Edits to a nanobody designed against a phage protein

Target, a phage protein: MVTKREVVEKRKKLVSLAKKKVSFNKGDKRVYSPKLCVVCGRPLSSLIINENKYIIIQAHTRYHINDLFIVDACSDITSCYRTLKKKGELEEDVDVKQYQARCEEEKGRLLK

Starting nanobody, numbered sequentially along the chain: EVQLVESGGGLVQAGGSLRLSCVASGIKLHRFGTAWYRQPPGNERDWVATIRYRNTDYADSVKGRFTVSRDNAKNTLYLQMNSLEPEDTATYYCWDLWNLIWGQGTLVTVSS

Modelled complex:
């Protein structure tokens, strides 16, 4: 699971590393393959079965880190939060250390 | 120092199977997500499969034929490819989506 702070840090790293950014809007058909958000895993494109084409279903930014390493992420960070929460992958920031310490302690007691 | 090394590529007949491996050294594969991408000759790099924390996701073109898995103890990501088709011919790359690192790729050629 990831925290909201980690999501913010990841997105800032993409912005800082990218040499070039390209924005895509919902409904754009300029895609030829499936695309996923690198932060939350949300589908960014979908296959139009009758046309054998892809269409953008989520506004996103394509980050060109270099010529060979190009990744996509949701333009709106709240889209990442909703997706992670829906998948059960977003954890609360408050008391995370406390919960983790308790879980490790309980594992040690139950397992050798 | 830090690297991902793919292996297991080669020439295979249509309908055949291959298992790709990606071993990470100098860095632990991030628990949140690692992925396989592929680049067909002369085309852009396409997402193939992702394994995140509790979830696996597949591109529609490989669903049911490919299986992604991870061995955290060996710091290794796998891609089992079955029922291979000539359209699966590509260089396959292992990506750590969170750390934004990728391997050198391994070539898979599927002959008809």
């Amino acid at each position: 699971m990831v925290t909201k702070r980690e999501v913010v840090e990841k997105r800032k790293k993409l912005v800082s590393l990218a040499k070039k950014k390209v924005s895509f809007n919902k409904g754009d058909k300029r895609v030829y393959s499936p695309k996923l958000c690198v932060v939350c895993g949300r589908p960014l494109s979908s296959l139009i079965i009758n046309e054998n084409k892809y269409i953008i279903i989520q506004a996103h930014t394509r980050y060109h880190i270099n010529d060979l390493f190009i990744v996509d992420a949701c333009s709106d960070i709240t889209s990442c939060y909703r997706t992670l929460k829906k998948k059960g992958e977003l954890e609360e920031d408050v008391d995370v250390k406390q919960y983790q310490a308790r879980c490790e302690e309980e594992k040690g007691r139950l397992l050798k | 120092e830090v690297q991902l090394v793919e292996s297991g590529g080669g020439l295979v007949q249509a309908g055949g199977s291959l298992r790709l491996s990606c071993v990470a050294s100098g860095i632990k594969l991030h628990r949140f997500g690692t992925a396989w991408y592929r680049q067909p000759p002369g085309n852009e790099r396409d997402w193939v499969a992702t394994i995140r924390y509790r979830n696996t996701d597949y591109a529609d073109s490989v669903k049911g034929r490919f299986t992604v898995s991870r061995d955290n103890a060996k710091n290794t990501l796998y891609l089992q490819m079955n029922s291979l088709e000539p359209e699966d011919t590509a260089t396959y790359y292992c990506w750590d989506l969170w750390n934004l690192i990728w391997g050198q790729g391994t070539l898979v050629t599927v002959s008809s």

All structures, and all judgments of whether an edit strengthens, weakens or maintains binding, are computed rather than measured.

1. The edit F32→L in CDR1 leaves predicted affinity about level with the starting nanobody, which remains the working design. F32 lies against target V2, V39, L84 and E89. The smaller leucine keeps V2 and E89, gives up the other two and reaches target M1, suggesting that the phenyl ring is replaceable in this pose.

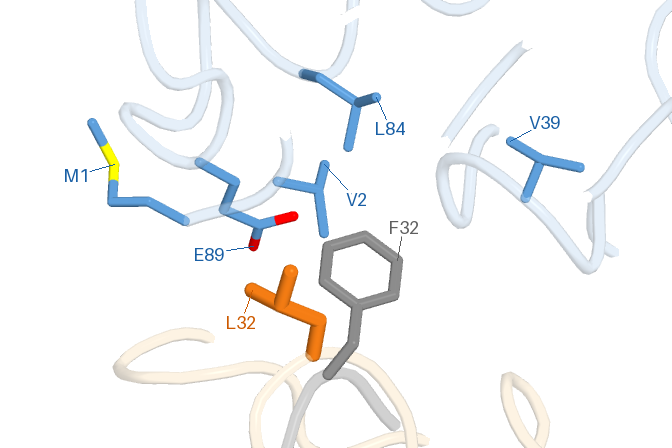
F32→L with target M1, V2, V39, L84 and E89; the old side chain is gray, the new one orange and target residues blue. Dashes in these pictures mark polar contacts in a single prediction; the text follows the consensus of the predictions, so the two can differ.

2. With F32→R, the mutant performs much like the working design in silico. Arginine retains only target V2 as a packing partner, but forms a salt bridge with target E89 and a hydrogen bond to the backbone of M1. Binder R31 loses its own bond to that backbone, so gains and losses may cancel. The edit is not kept.

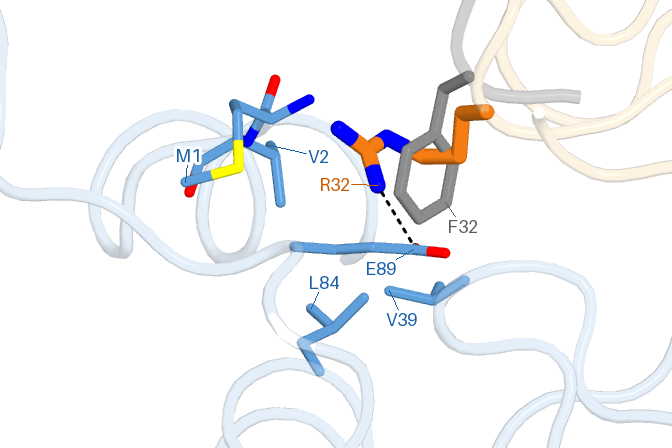
F32→R with target M1, V2, V39, L84 and E89.

3. The CDR3 edits L97→F and I101→V are together expected to hurt, and are dropped. L97 rests on target V38 and hydrogen-bonds through its backbone to target K10, while I101 only grazes target F69. The mutant cannot be placed reliably on the target. A phenyl ring might crowd the space beside V38, but neither edit is tested alone.

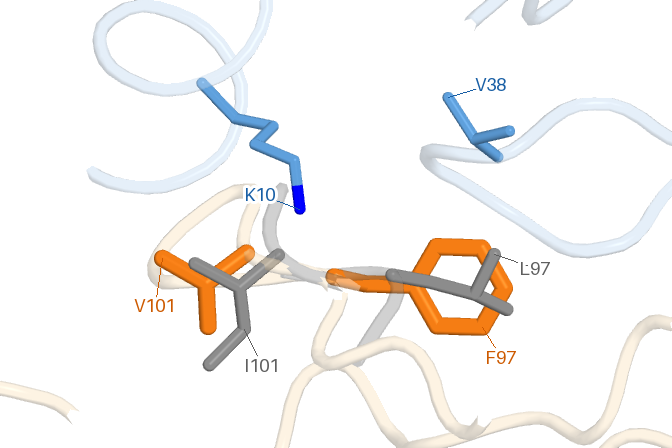
L97→F and I101→V with target K10 and V38.

4. When F32→E in CDR1 is paired with Y53→K in CDR2, predicted affinity falls, and the working design stands. The edits put charges in place of two rings, one among target V2, V39, L84 and E89 and the other against target M1. No dependable pose emerges, though a carboxylate would plausibly sit poorly among nonpolar side chains and another glutamate.

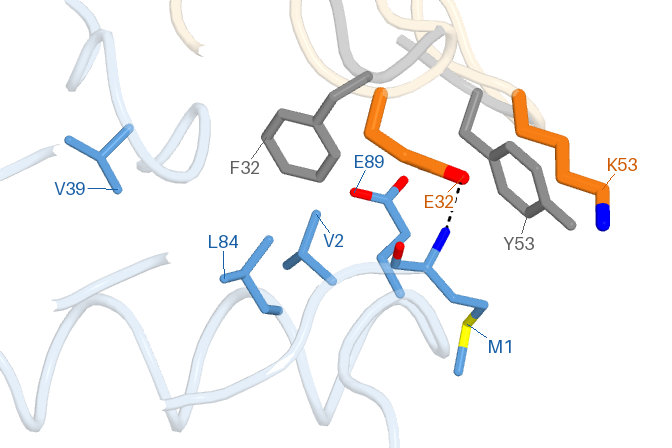
F32→E and Y53→K with target M1, V2, V39, L84 and E89.

5. The CDR3 mutant W95→Y underperforms in silico, so tryptophan stays. W95 covers the hydrophobic target residues F69 and V71. The modelled complex is too uncertain to assign contacts to tyrosine, but one possibility is that its polar hydroxyl is ill suited to this greasy patch.

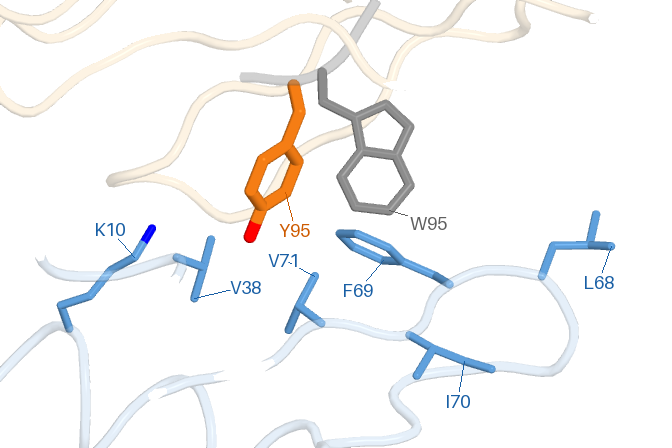
W95→Y with target K10, V38, L68, F69, I70 and V71.

6. Combining Y53→L in CDR2 with N99→Q, L100→V and I101→F in CDR3 is expected to make little difference, and none is kept. Binder position 53 loosens its contact with target M1, as R31 loses its hydrogen bond there. V100 keeps target K13 but exchanges K10, L14 and F69 for L17. Binder positions 99 and 101 are peripheral before and after, which may be why their edits are tolerated.

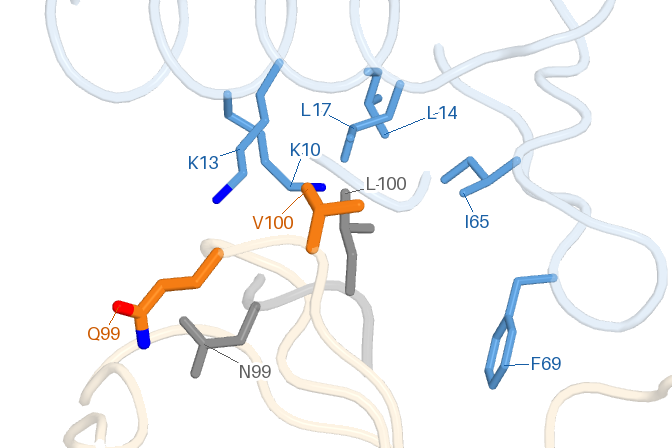
L100→V and N99→Q with target K10, K13, L14, L17, I65 and F69.

7. With R52→G, Y53→N and D57→E in CDR2 and W98→F in CDR3, predicted affinity falls, and the set is discarded. R52 hydrogen-bonds to the backbone of target V39 and lies along C40 and G41. Y53 meets target M1, D57 brushes target K87, and W98 leans on target E6 and K10. Shrinking three contacting side chains may remove too much surface, although there is no reliable pose to confirm it.

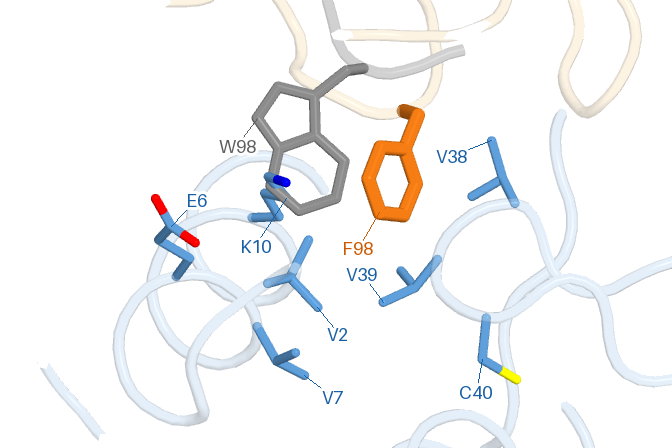
W98→F with target V2, E6, V7, K10, V38, V39 and C40.

8. The mutant carrying T50→Y and R52→M in CDR2 and W95→M and L100→V in CDR3 roughly ties the working design in silico and is not adopted. Y50 settles against target L36 and G41, where threonine hardly reaches. M52 trades arginine's contacts for target L84 and removes a positive charge near target K87, while binder D46 gains a salt bridge to target K35. However, M95 retains only target V71, and V100 only target L14. Thinner CDR3 packing may offset the gains elsewhere.

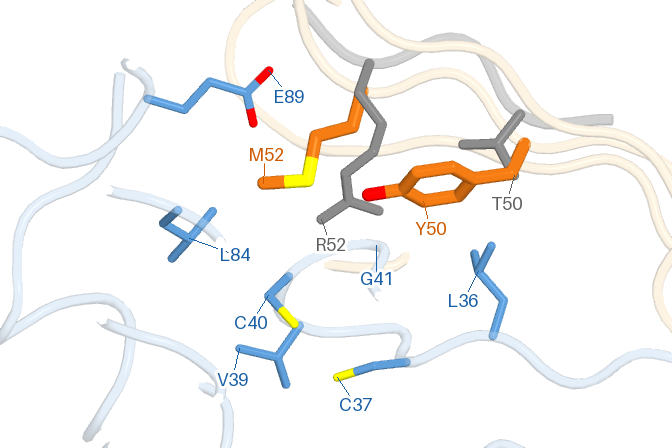
R52→M and T50→Y with target L36, V39, C40, G41 and L84.

9. D57→Y in CDR2 and L100→Y in CDR3 are together expected to help, and this mutant becomes the working design. Where D57 scarcely meets the target, Y57 hydrogen-bonds to target E89. Y100 keeps target K10, K13 and L14, exchanges F69 for L17 and V38, and bonds to the K10 backbone. Elsewhere, binder F32 swaps target L84 for K10, R31 loses target M1, and W47 loses target P34. Tyrosine's reach and hydrogen bonding probably account for the gain, but the two contributions cannot be separated.

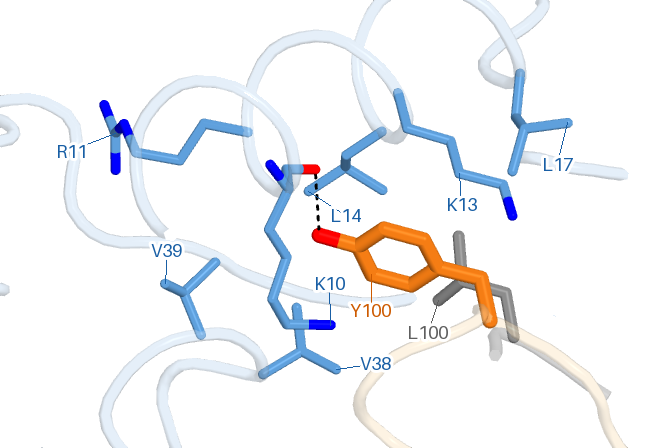
L100→Y with target K10, K13, L14, L17 and V38.

10. A mutant with F32→W in CDR1 and R52→K, Y53→E and Y57→W in CDR2 underperforms in silico and is set aside. In the working design, F32 sits among target V2, K10 and V39, Y53 bonds to the backbone of target M1, and both R52 and Y57 make polar contacts with target E89. Two bulkier rings and a new negative charge could disturb this arrangement, but without a trustworthy pose the cause stays open.

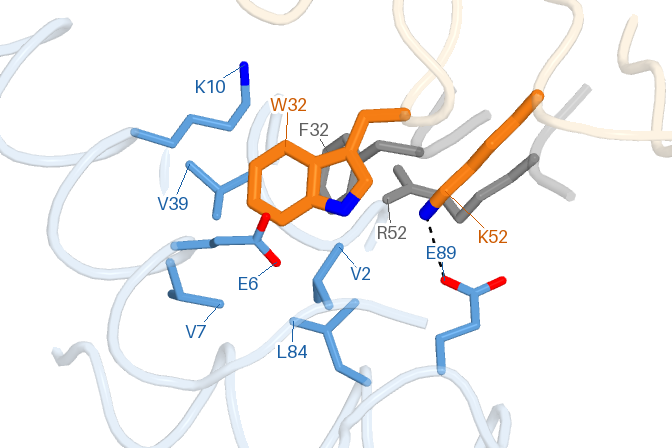
F32→W and R52→K with target V2, K10, V39, L84 and E89.

11. With the single CDR2 edit R52→L, predicted affinity rises sharply, and the edit is carried forward. Arginine has a salt bridge to target E89 and a bond to the V39 backbone, but holds its charge near target K87. Leucine simply rests on target C40, and the pose shifts. Binder R31 regains target M1, and F32 gains packing with target E6 and a backbone bond to K10. Binder L97 and W98 lose their bonds to K10, and E44 its salt bridge to target K35.

Relief of charge repulsion and a better seating of the loops are plausible causes. Glycine and methionine also remove the charge, without a net gain, so either leucine's shape matters or their companion edits mask a benefit.

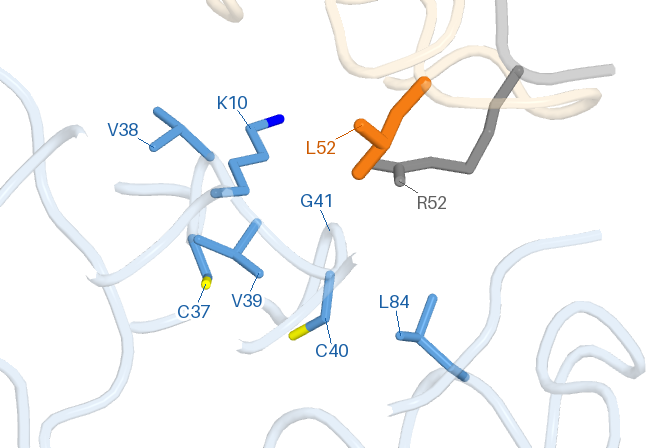
R52→L with target C37, V38, V39, C40, G41 and L84.

12. The mutant combining F32→Y in CDR1 with T50→I, Y53→A and N55→T in CDR2 outperforms the working design in silico and replaces it. Y32 adds target V7, K10 and V39 to its packing and bonds to the V39 backbone, a role previously held by binder Y53. The small A53 touches only target M1, so it may make room for the new tyrosine. I50 stays on target L36, T55 adds a backbone bond to target E89, and framework residues D46 and W47 gain polar contacts along target S33 to K35. The improvement belongs to the set as a whole.

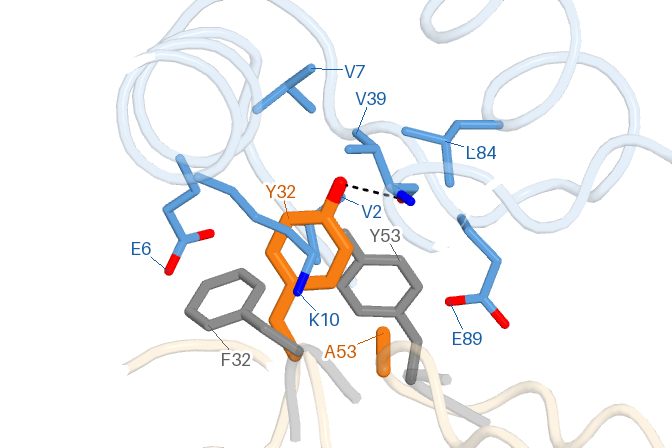
F32→Y and Y53→A with target V2, E6, V7, K10, V39, L84 and E89.

13. Y100→E in CDR3 is expected to hurt badly, and tyrosine is retained. Y100 now lies among target K13, L14, L17, I65 and F69 and bonds to the K10 backbone. The mutant has no convincing pose. Although the nearby lysines might seem to invite an acid, the site is largely hydrophobic, and glutamate probably cannot replace the ring's packing.

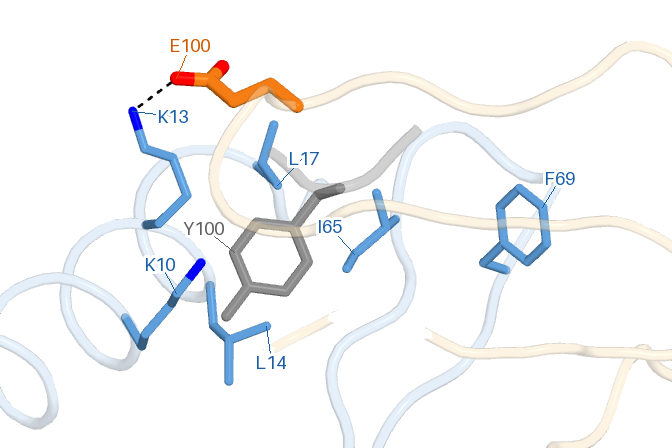
Y100→E with target K10, K13, L14, L17, I65 and F69.

14. With Y32→G, T55→S, Y57→D and Y100→T, spread over all three CDRs, predicted affinity falls steeply, and the working design is unchanged. Three well-packed tyrosines disappear, including Y57, which now lies against target L36, G41 and K87 and bonds to K87 and the C40 backbone. The mutant's placement is uncertain, but losing so much aromatic surface is a likely cause.

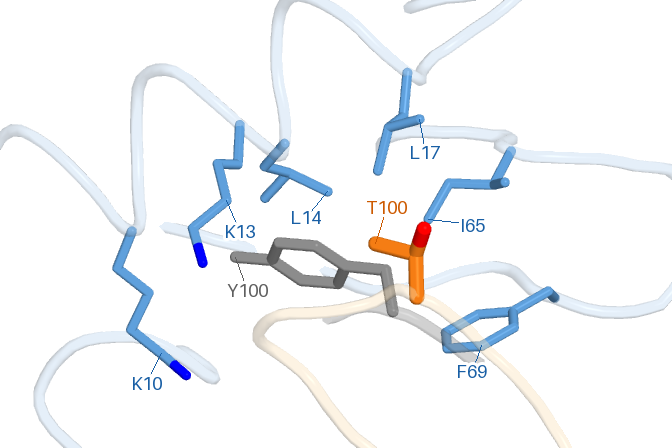
Y100→T, laid onto the working design's pose, with target K10, K13, L14, L17, I65 and F69.

15. The mutant with T55→S in CDR2 and I101→L in CDR3 underperforms by a wide margin in silico and is not kept. Serine preserves the hydrogen bonds to target E89, and position 101 gives up only a glancing contact with target F69. Elsewhere, binder I50 leaves target L36 and Y57 loses its bond to target C40, while R45 gains target L68. These modest changes do not readily explain so large a drop.

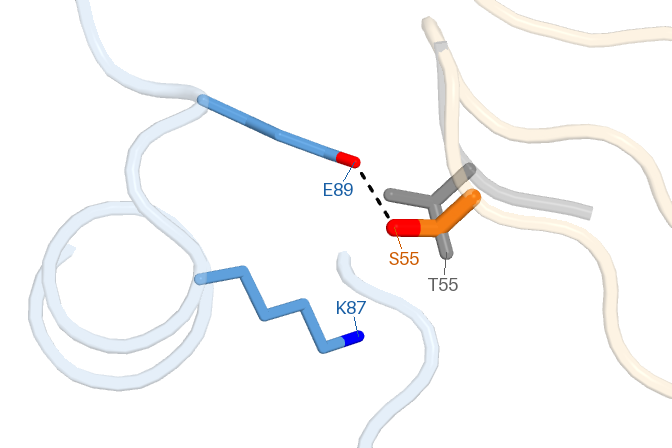
T55→S with target K87 and E89.

16. T55→N and Y57→D in CDR2, together with W98→F and Y100→L in CDR3, are expected to hurt considerably, and all are dropped. W98 lies along target E6, E9 and K10 and bonds through its backbone to K13. The mutant yields no reliable structure. Smaller side chains at binder positions 57, 98 and 100 may weaken the hold on both the target's loop and its helix.

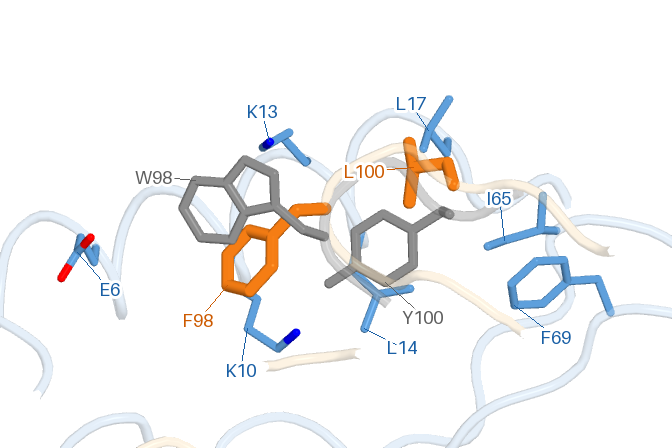
Y100→L and W98→F, laid onto the working design's pose, with target E6, K10, K13, L14, L17 and F69.

17. With L52→R and Y57→D in CDR2 and W98→F and Y100→L in CDR3, predicted affinity falls far below that of the working design, which stays. R52 bonds to the backbone of target V39 but again sits near K87. D57 forms a salt bridge with that lysine, yet loses target G41 and the bond to C40. F98 keeps only target E6, and L100 loses target I65, F69 and the bond to K10. The new polar contacts apparently fail to repay the lost packing, though no single edit can be blamed.

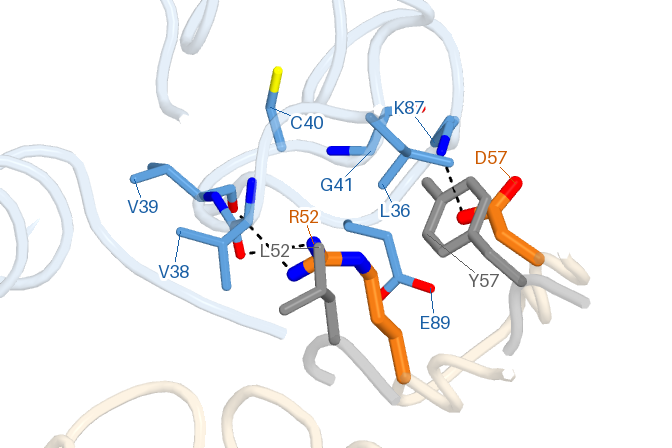
L52→R and Y57→D with target L36, V39, C40, G41, K87 and E89.

18. The CDR1 mutant Y32→S underperforms severely in silico and is discarded. Serine only skims target V2 and K10, whereas tyrosine spans V2, E6, V7, K10 and V39 and bonds to the V39 backbone. Binder I50 also loses target L36, and L97 its bond to K10. A hydroxyl seems to be of little use here without a ring to fill the site and carry it within reach.

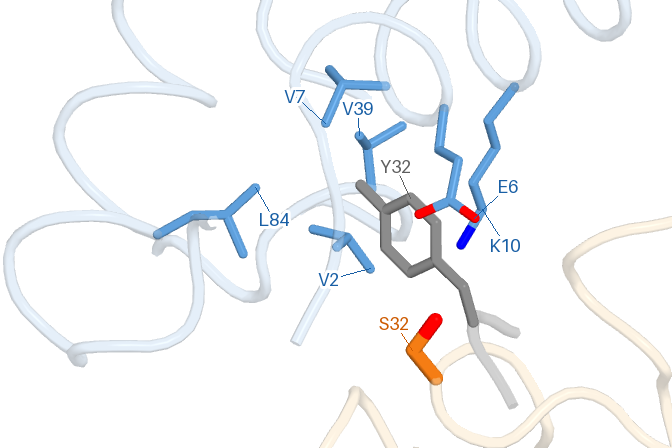
Y32→S with target V2, E6, V7, K10, V39 and L84.

The best design overall is mutant 12, which far outperforms the starting nanobody in silico and has a confidently modelled interface. It carries F32→Y, T50→I, R52→L, Y53→A, N55→T, D57→Y and L100→Y.

Final sequence: EVQLVESGGGLVQAGGSLRLSCVASGIKLHRYGTAWYRQPPGNERDWVAIILARTTYYADSVKGRFTVSRDNAKNTLYLQMNSLEPEDTATYYCWDLWNYIWGQGTLVTVSS

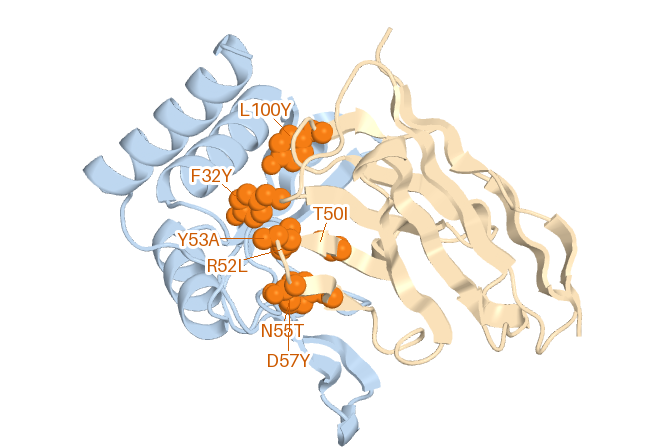
The final complex, with the target pale blue, the binder pale orange and side chains that differ from the start as orange spheres.

Against this target, the predictions favor large, uncharged side chains that pack broadly and also hydrogen-bond to the target backbone. Three binder tyrosines do this: Y32 between the target's first helix and V39, Y57 beside target L36, C40 and K87, and Y100 among target L14, L17, I65 and F69. Single edits support Y32 and Y100, whereas the evidence for Y57 comes from combinations. Binder position 52 favors leucine over arginine, and position 95 favors tryptophan over tyrosine on target F69 and V71. Binder I50, A53, T55, L97, W98 and I101 are best retained, though none is tested alone.

The predictions disfavor a very small residue at binder position 32, an acid at 100 and a positive charge at 52, near target K87. They also caution against trading packing for salt bridges, and against assuming that conservative edits, such as T55→S with I101→L, are harmless.